The target is the major allergen from Styela, possibly a single domain of it.

Target sequence: MAFAGTYVLTGRVNYEKFAEASGATPEQIAKGKDVKPKTEITVNGDTYTVKRIFPNQTTTNTFTLGVPTELTLVEGKKAKATVTLEGGKLITQNENSKSVTELSGSELKETITFKGETMSRTSTRA

Starting nanobody (VHH), numbered sequentially along the chain: QVQLQESGGGSVQAGGSLRLSCVASGSNFKMGYVDWYRQAPGKQRELVAGILYSGGTNYGDFVKGRFTISRDNAKNTVYLQMDSLKPEDTAVYYCAAYQLLQESGVVSYWGHGTQVTVSS

Predicted starting complex, target first:
């Protein structure tokens, strides 16, 4: 299983429209355009540890596939999510949104859907 | 910590009006997109109205021009003006706000709800 690795954000599709539908103000949208986190994934059996590294904050979450988990997000926020592996893709389902994470070669693609809007982001293995 | 608080509910006769307010407090959270939902006993929660930070609005089909959502961004407050109320509008009304986090998550915040009762 190949998700393990370190990834650097390289692009986004449909970010502004998605962010507005998801509750972002114009100022938050403008600031978010420049955020390029690094993502470190380690895998031990069905247990994943995902570290997101931002300029001023790092989050680390550990989850086991199929087990509901409370994730710790930036700014002290929390979200309950369950992650499963389906067809080689990680599916994250939380209260408000669904994310699909897939790997194609050295590219990690994350797609998130909320209220009928979808964005994606692409990160490249460092 | 972010808390939403609804106010303005109460009892009115059919044909009357109420104005609901939703305010966020307890943090520096600025509400962006905000929804009003309602839920009557034994029924599923349904969307009443939504408003973008910029003021763009949408409404549930049952509203038919009777309700108006608005906002005052300087006060971080969203309003629902409810006119021509009918007994079927009786429900608990909730406001909901959302926050996009850079980790691709959308978290929601909900108020405790305010009761609206419309008598025949």
């Amino acid at each position: 299983m190949a998700f393990a690795g370190t990834y650097v954000l390289t692009g986004r599709v449909n970010y502004e429209k998605f962010a507005e539908a998801s509750g972002a103000t114009p100022e938050q949208i403008a600031k978010g355009k420049d955020v390029k986190p690094k993502t470190e994934i380690t895998v031990n059996g069905d247990t994943y540890t995902v570290k997101r590294i931002f300029p001023n904050q790092t989050t680390t979450n550990t989850f086991t596939l199929g087990v509901p988990t409370e994730l710790t997000l930036v700014e002290g926020k929390k979200a309950k999510a369950t992650v499963t592996l389906e067809g080689g893709k990680l599916i994250t389902q939380n209260e408000n949104s669904k994310s699909v994470t897939e790997l194609s070669g050295s590219e990690l693609k994350e797609t998130i859907t909320f209220k009928g809007e979808t964005m994606s982001r692409t990160s490249t293995r460092a | 910590q972010v808390q939403l608080q609804e106010s303005g509910g109460g009892s009115v006769q059919a044909g009357g009006s109420l104005r609901l307010s939703c305010v966020a407090s307890g943090s520096n959270f600025k509400m962006g997109y905000v929804d009003w939902y309602r839920q009557a006993p034994g029924k599923q929660r349904e969307l009443v109205a939504g408003i973008l930070y910029s003021g763009g609005t949408n409404y549930g089909d049952f509203v038919k021009g009777r309700f108006t959502i608005s906002r005052d961004n300087a006060k971080n407050t969203v309003y629902l003006q409810m006119d021509s109320l009918k007994p079927e509008d009786t429900a608990v009304y909730y406001c909901a706000a959302y926050q996009l986090l850079q980790e691709s998550g959308v978290v929601s915040y909900w108020g405790h709800g305010t009761q609206v009762t419309v008598s025949s």

All structures and binding outcomes here are computed predictions, and none has been measured in an experiment.

The first mutant changes the nanobody's CDR3 with Q102E+E103D+S104T, and predicted binding is improved. E103 lay against target R52, F54, L73 and V74, whereas the shorter D103 forms salt bridges with target R12 and R121. E102 keeps a backbone hydrogen bond to target R121, and T104 trades its predecessor's bond to that arginine for contact with target R52. Pairing an acid with two arginines plausibly helps, though the three mutations cannot be separated. This mutant becomes the parent sequence.

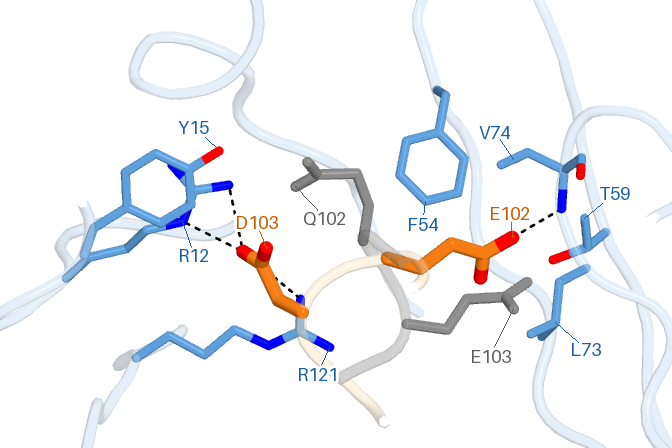
E103D and Q102E near target R12, F54 and R121, with the old binder laid onto the new pose, old side chains gray, new ones orange and target residues blue. Here and below, any dashes link polar atoms that lie close in one sampled model; some don't hold up in repeat predictions, and the text doesn't count them.

With D35Y+D103Y+G105F, predicted binding is reduced. The tyrosines still touch the target but give up salt bridges, to target K115 from position 35 in CDR1 and to the arginines from position 103. F105 finds a largely hydrophobic patch around target L71 and L73, which apparently does not make up for the lost charge pairs.

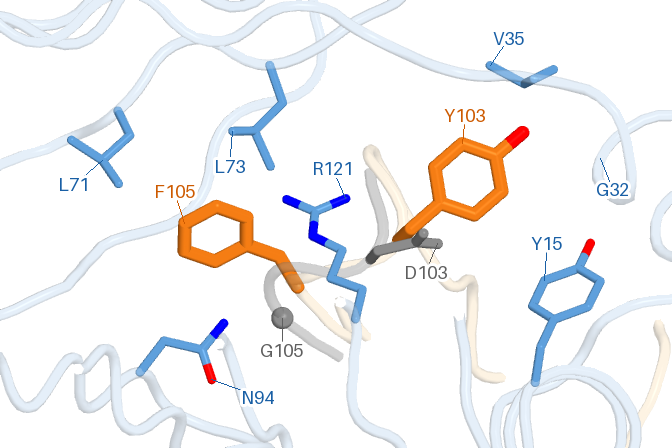
D103Y and G105F near target Y15, L71, L73 and R121.

Q99W+L100N+V106N+V107L greatly reduces predicted binding, and the model cannot place the nanobody reliably. In the parent sequence, L100 and V106 both rest on target F18. Polar asparagines probably suit that surface poorly, although the bulky W99 could also be responsible.

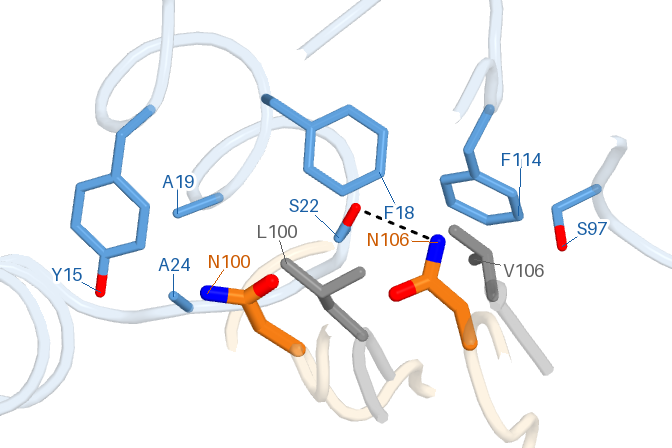
V106N and L100N near target F18, A19, S22 and F114.

Predicted binding is reduced for Y33N+D35Y+T104I. I104 gains hydrophobic neighbors, including target L71, L73 and A79. However, N33 leaves target K115 for the backbone of target E20, Y35 loses the salt bridge, and framework Y37 no longer hydrogen-bonds to the lysine. Loosening the hold on K115 may outweigh the new packing.

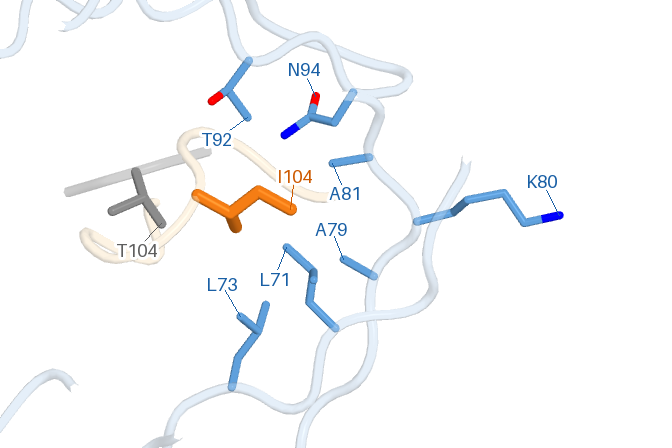
T104I near target L71, L73, A79 and N94.

L100S+E102Y+S108N brings a large reduction in predicted binding. S100 hydrogen-bonds to target S22 but abandons target F18 and A19, which the leucine covered. Y102 loses the backbone bond to target R121, while N108 adds a bond to target E95. The lost hydrophobic cover at position 100 is one likely cost.

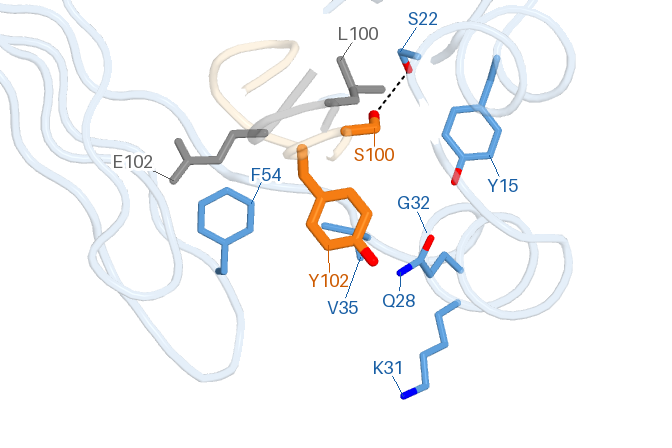
E102Y and L100S near target S22, V35 and F54.

K30S, in CDR1, leaves predicted binding essentially unchanged. Lysine and serine both only graze target T25, so this position seems to contribute little. The parent sequence keeps K30.

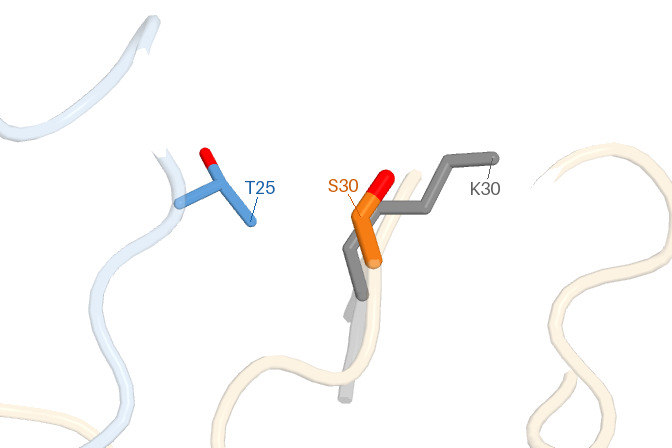
K30S beside target T25.

For G32S+Y53H+D103K+V106I, predicted binding is sharply reduced, and no dependable binding arrangement emerges. K103 puts a positive charge where aspartate paired with target R12 and R121. Repulsion is a reasonable guess, but there are three other mutations and no new contacts to check.

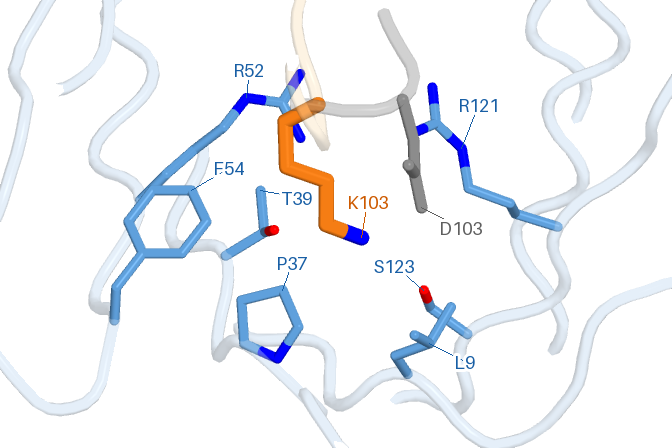
D103K near target R52, F54 and R121.

D35A+Y98D+V106I reduces predicted binding. The salt bridge to target K115 moves from position 35 to D98, while the nanobody loses both the aromatic ring that lay on target F114 and K115 and the hydrogen bond from Y37. I106 touches target S22 and F114 but not F18. Simply supplying the lysine with another acid does not seem to be enough.

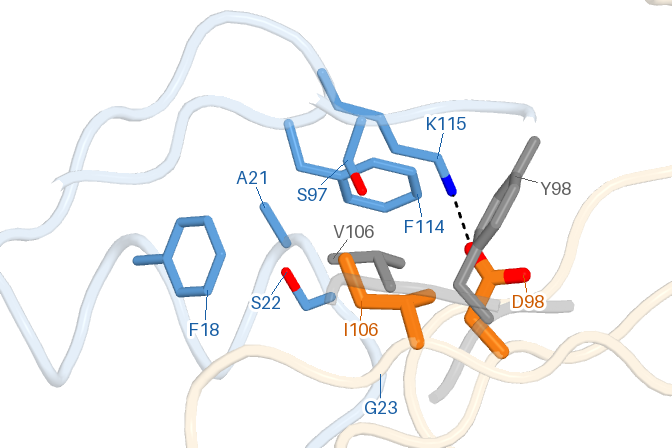
V106I and Y98D near target F18, S22, F114 and K115.

Predicted binding stays about the same with Y98N+G105H+V106W. N98 hardly reaches the target, and Y37 lets go of target K115. Meanwhile W106 spreads over target F18, I112 and F114, and H105 meets target L73. Gains and losses may cancel, and the mutant is not carried forward.

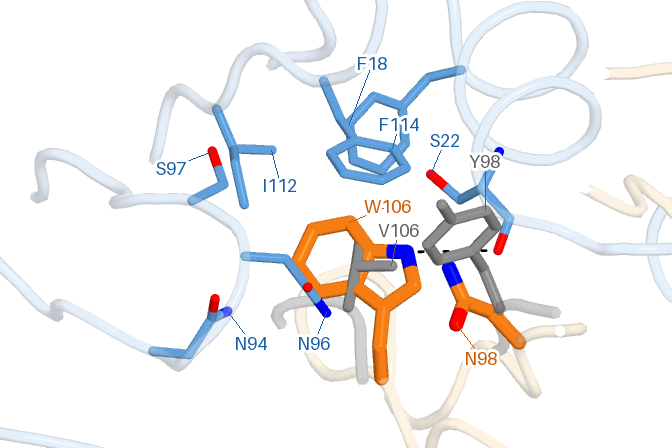
V106W and Y98N near target F18, I112 and F114.

V106I alone improves predicted binding. Isoleucine keeps valine's contacts with target S22 and F114, but loses target F18 and the backbone bond to target N96. Elsewhere, Y98 gains a hydrogen bond to target K115, while two backbone bonds to target S22 disappear. These contacts do not clearly explain the gain. The result does suggest that the earlier mutants containing V106I suffered from their other mutations. I106 joins the parent sequence.

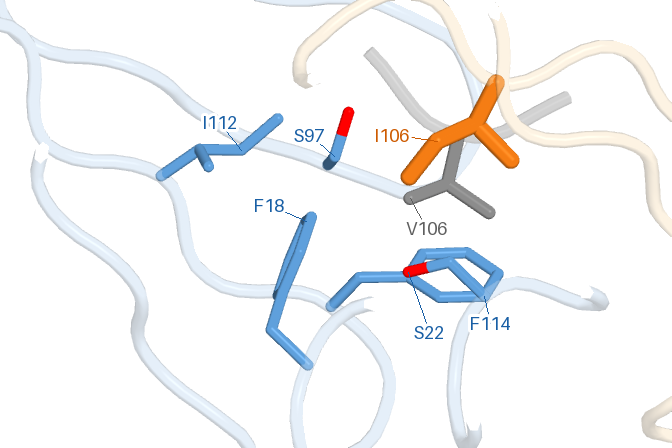
V106I near target F18, S22 and F114.

With S54I+E102R+D103Q+T104L, predicted binding is strongly reduced. In CDR2, I54 cannot make serine's hydrogen bond to target E20. Neutral Q103 replaces the salt bridges with a hydrogen bond to target R12, and R102 loses the bonds to target V74 and R121. L104 lies on target R52 and F54. Making this stretch positive probably fits poorly with the arginine-rich surface it faces.

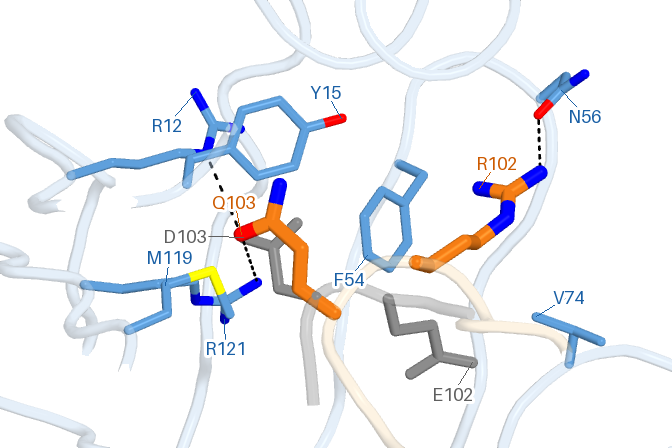
D103Q and E102R near target R12, F54, V74 and R121.

L52I+Y53H+D103E also lowers predicted binding steeply. The contacts offer little explanation: I52 still touches target E20, H53 still lies on target T25 and P26, and E103 keeps both salt bridges. E102 does lose its backbone bond to target R121, so the longer acid may displace the loop, but the CDR2 mutations could matter as much.

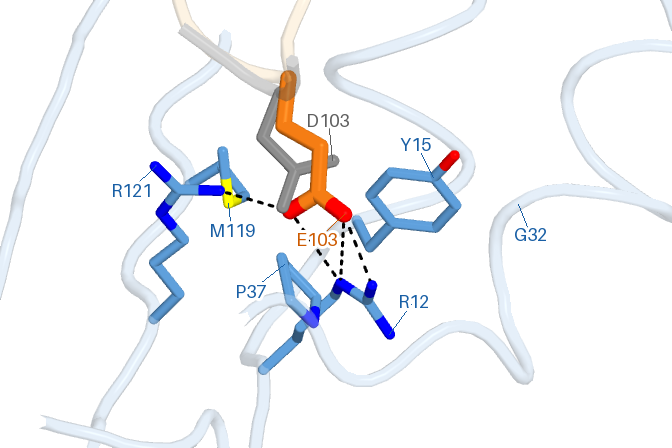
D103E near target R12, Y15 and R121.

Y33F+Y98F+I106R gives greatly reduced predicted binding. Both phenylalanines still touch target K115, but F98 has no hydroxyl to bond with it, and the bond from Y37 goes too. R106 hydrogen-bonds to target S22 and S97 while bringing a charge next to target F114, a site that has accepted valine, isoleucine and tryptophan. Either change could be costly.

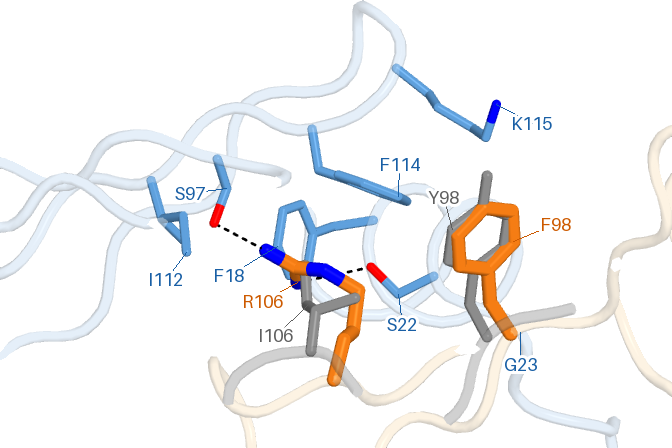
I106R and Y98F near target S22, S97, F114 and K115.

Predicted binding is improved by M31I+Y33R+L100Y+V107I. Y100 keeps leucine's contacts with target F18, A19 and S22, extends to target Y15 and A24, and restores a backbone bond to S22. R33 hydrogen-bonds to the backbone of target A21, I107 settles against target L73, and I31 makes no lasting contact. Wider coverage by Y100 is an appealing explanation, though it is not tested alone. All four mutations enter the parent sequence.

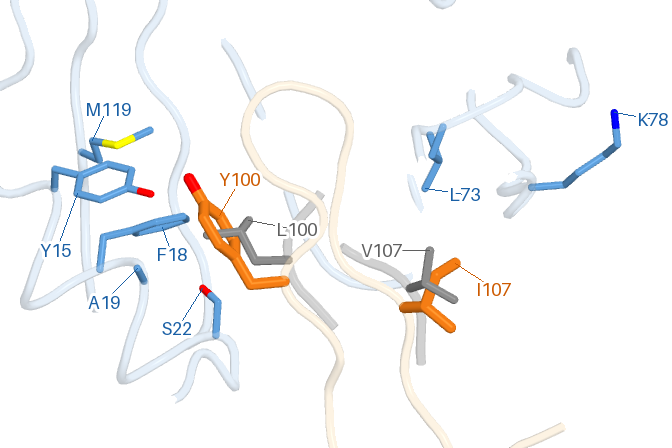
L100Y and V107I near target Y15, F18, A19 and L73.

The single mutation L101K reduces predicted binding by a wide margin. Leucine lay across target L73, V74, E75 and K77. Lysine gains a salt bridge to E75 but otherwise keeps only V74. Nonpolar cover of L73 appears to be worth more here than a new charge pair.

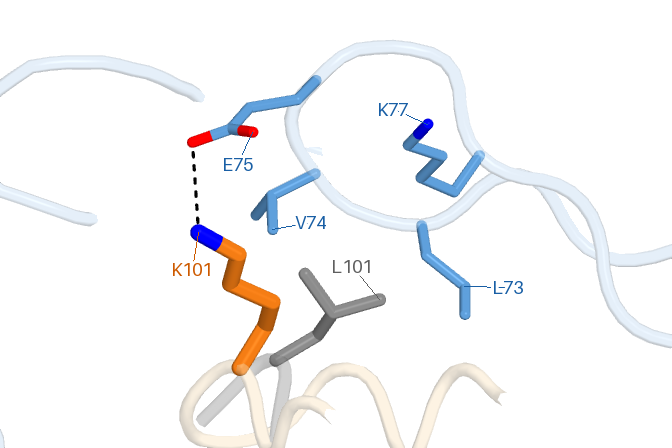
L101K near target L73, V74, E75 and K77.

L101H leaves predicted binding roughly unchanged, although the nanobody shifts on the target. Of leucine's partners, histidine retains only target L73. Since lysine lost that contact and fared much worse, L73 may be the one that matters most, but the shift blurs the comparison. The parent sequence keeps L101.

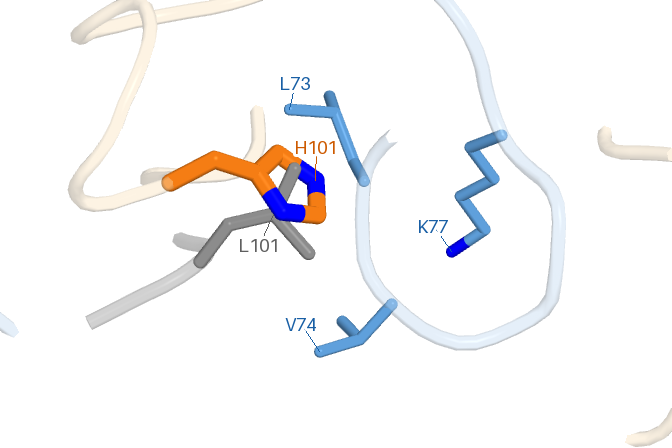
L101H near target L73, V74 and K77, with the old binder laid onto the new pose.

For D35W+Y100S+L101N+D103E, predicted binding is heavily reduced, and the model finds no trustworthy placement. D35 was by now only brushing target K115, whereas Y100 and L101 made broad contacts. Replacing both with small polar residues probably removes much of the loop's grip, although W35 and E103 may contribute.

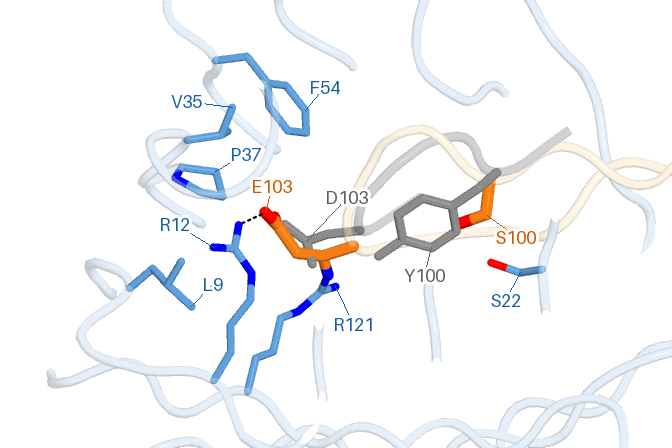
D103E and Y100S near target R12, S22, F54 and R121.

The best design carries M31I+Y33R+L100Y+Q102E+E103D+S104T+V106I+V107I. Its predicted binding is greatly improved over the start, and its interface is modelled with confidence.

Final sequence: QVQLQESGGGSVQAGGSLRLSCVASGSNFKIGRVDWYRQAPGKQRELVAGILYSGGTNYGDFVKGRFTISRDNAKNTVYLQMDSLKPEDTAVYYCAAYQYLEDTGIISYWGHGTQVTVSS

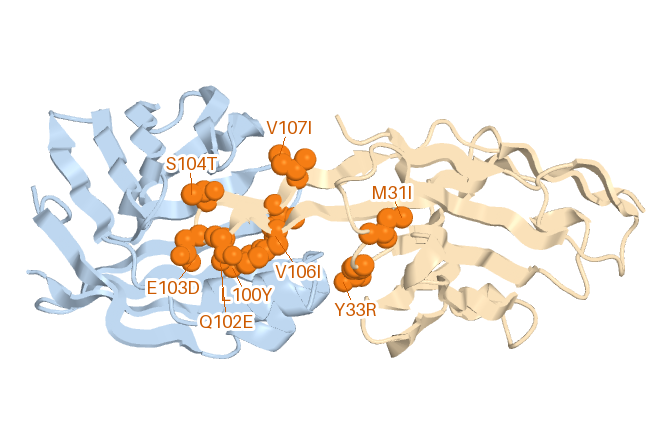
The whole final complex, with the target pale blue, the binder pale orange and side chains that differ from the start as orange spheres.

The predictions favor a nanobody whose CDR3 carries most of the interface. They favor a large hydrophobic or aromatic side chain at position 100 against target Y15, F18 and A19, leucine at 101 over target L73, and isoleucine at 106 beside target F18 and F114. At 103 they favor aspartate, paired with target R12 and R121. Around this core, the best design holds target K115 with R33, Y37 and Y98, and meets target E20, T25 and P26 with L52, Y53 and S54.

The predictions argue against lysine at 101 and, less directly, against small polar residues at 100, asparagine or arginine at 106, positive charge at 102 or 103, and replacing D103 even with glutamate. Only V106I, K30S and the lysine and histidine at 101 are tested singly, so the other preferences are inferred from combinations.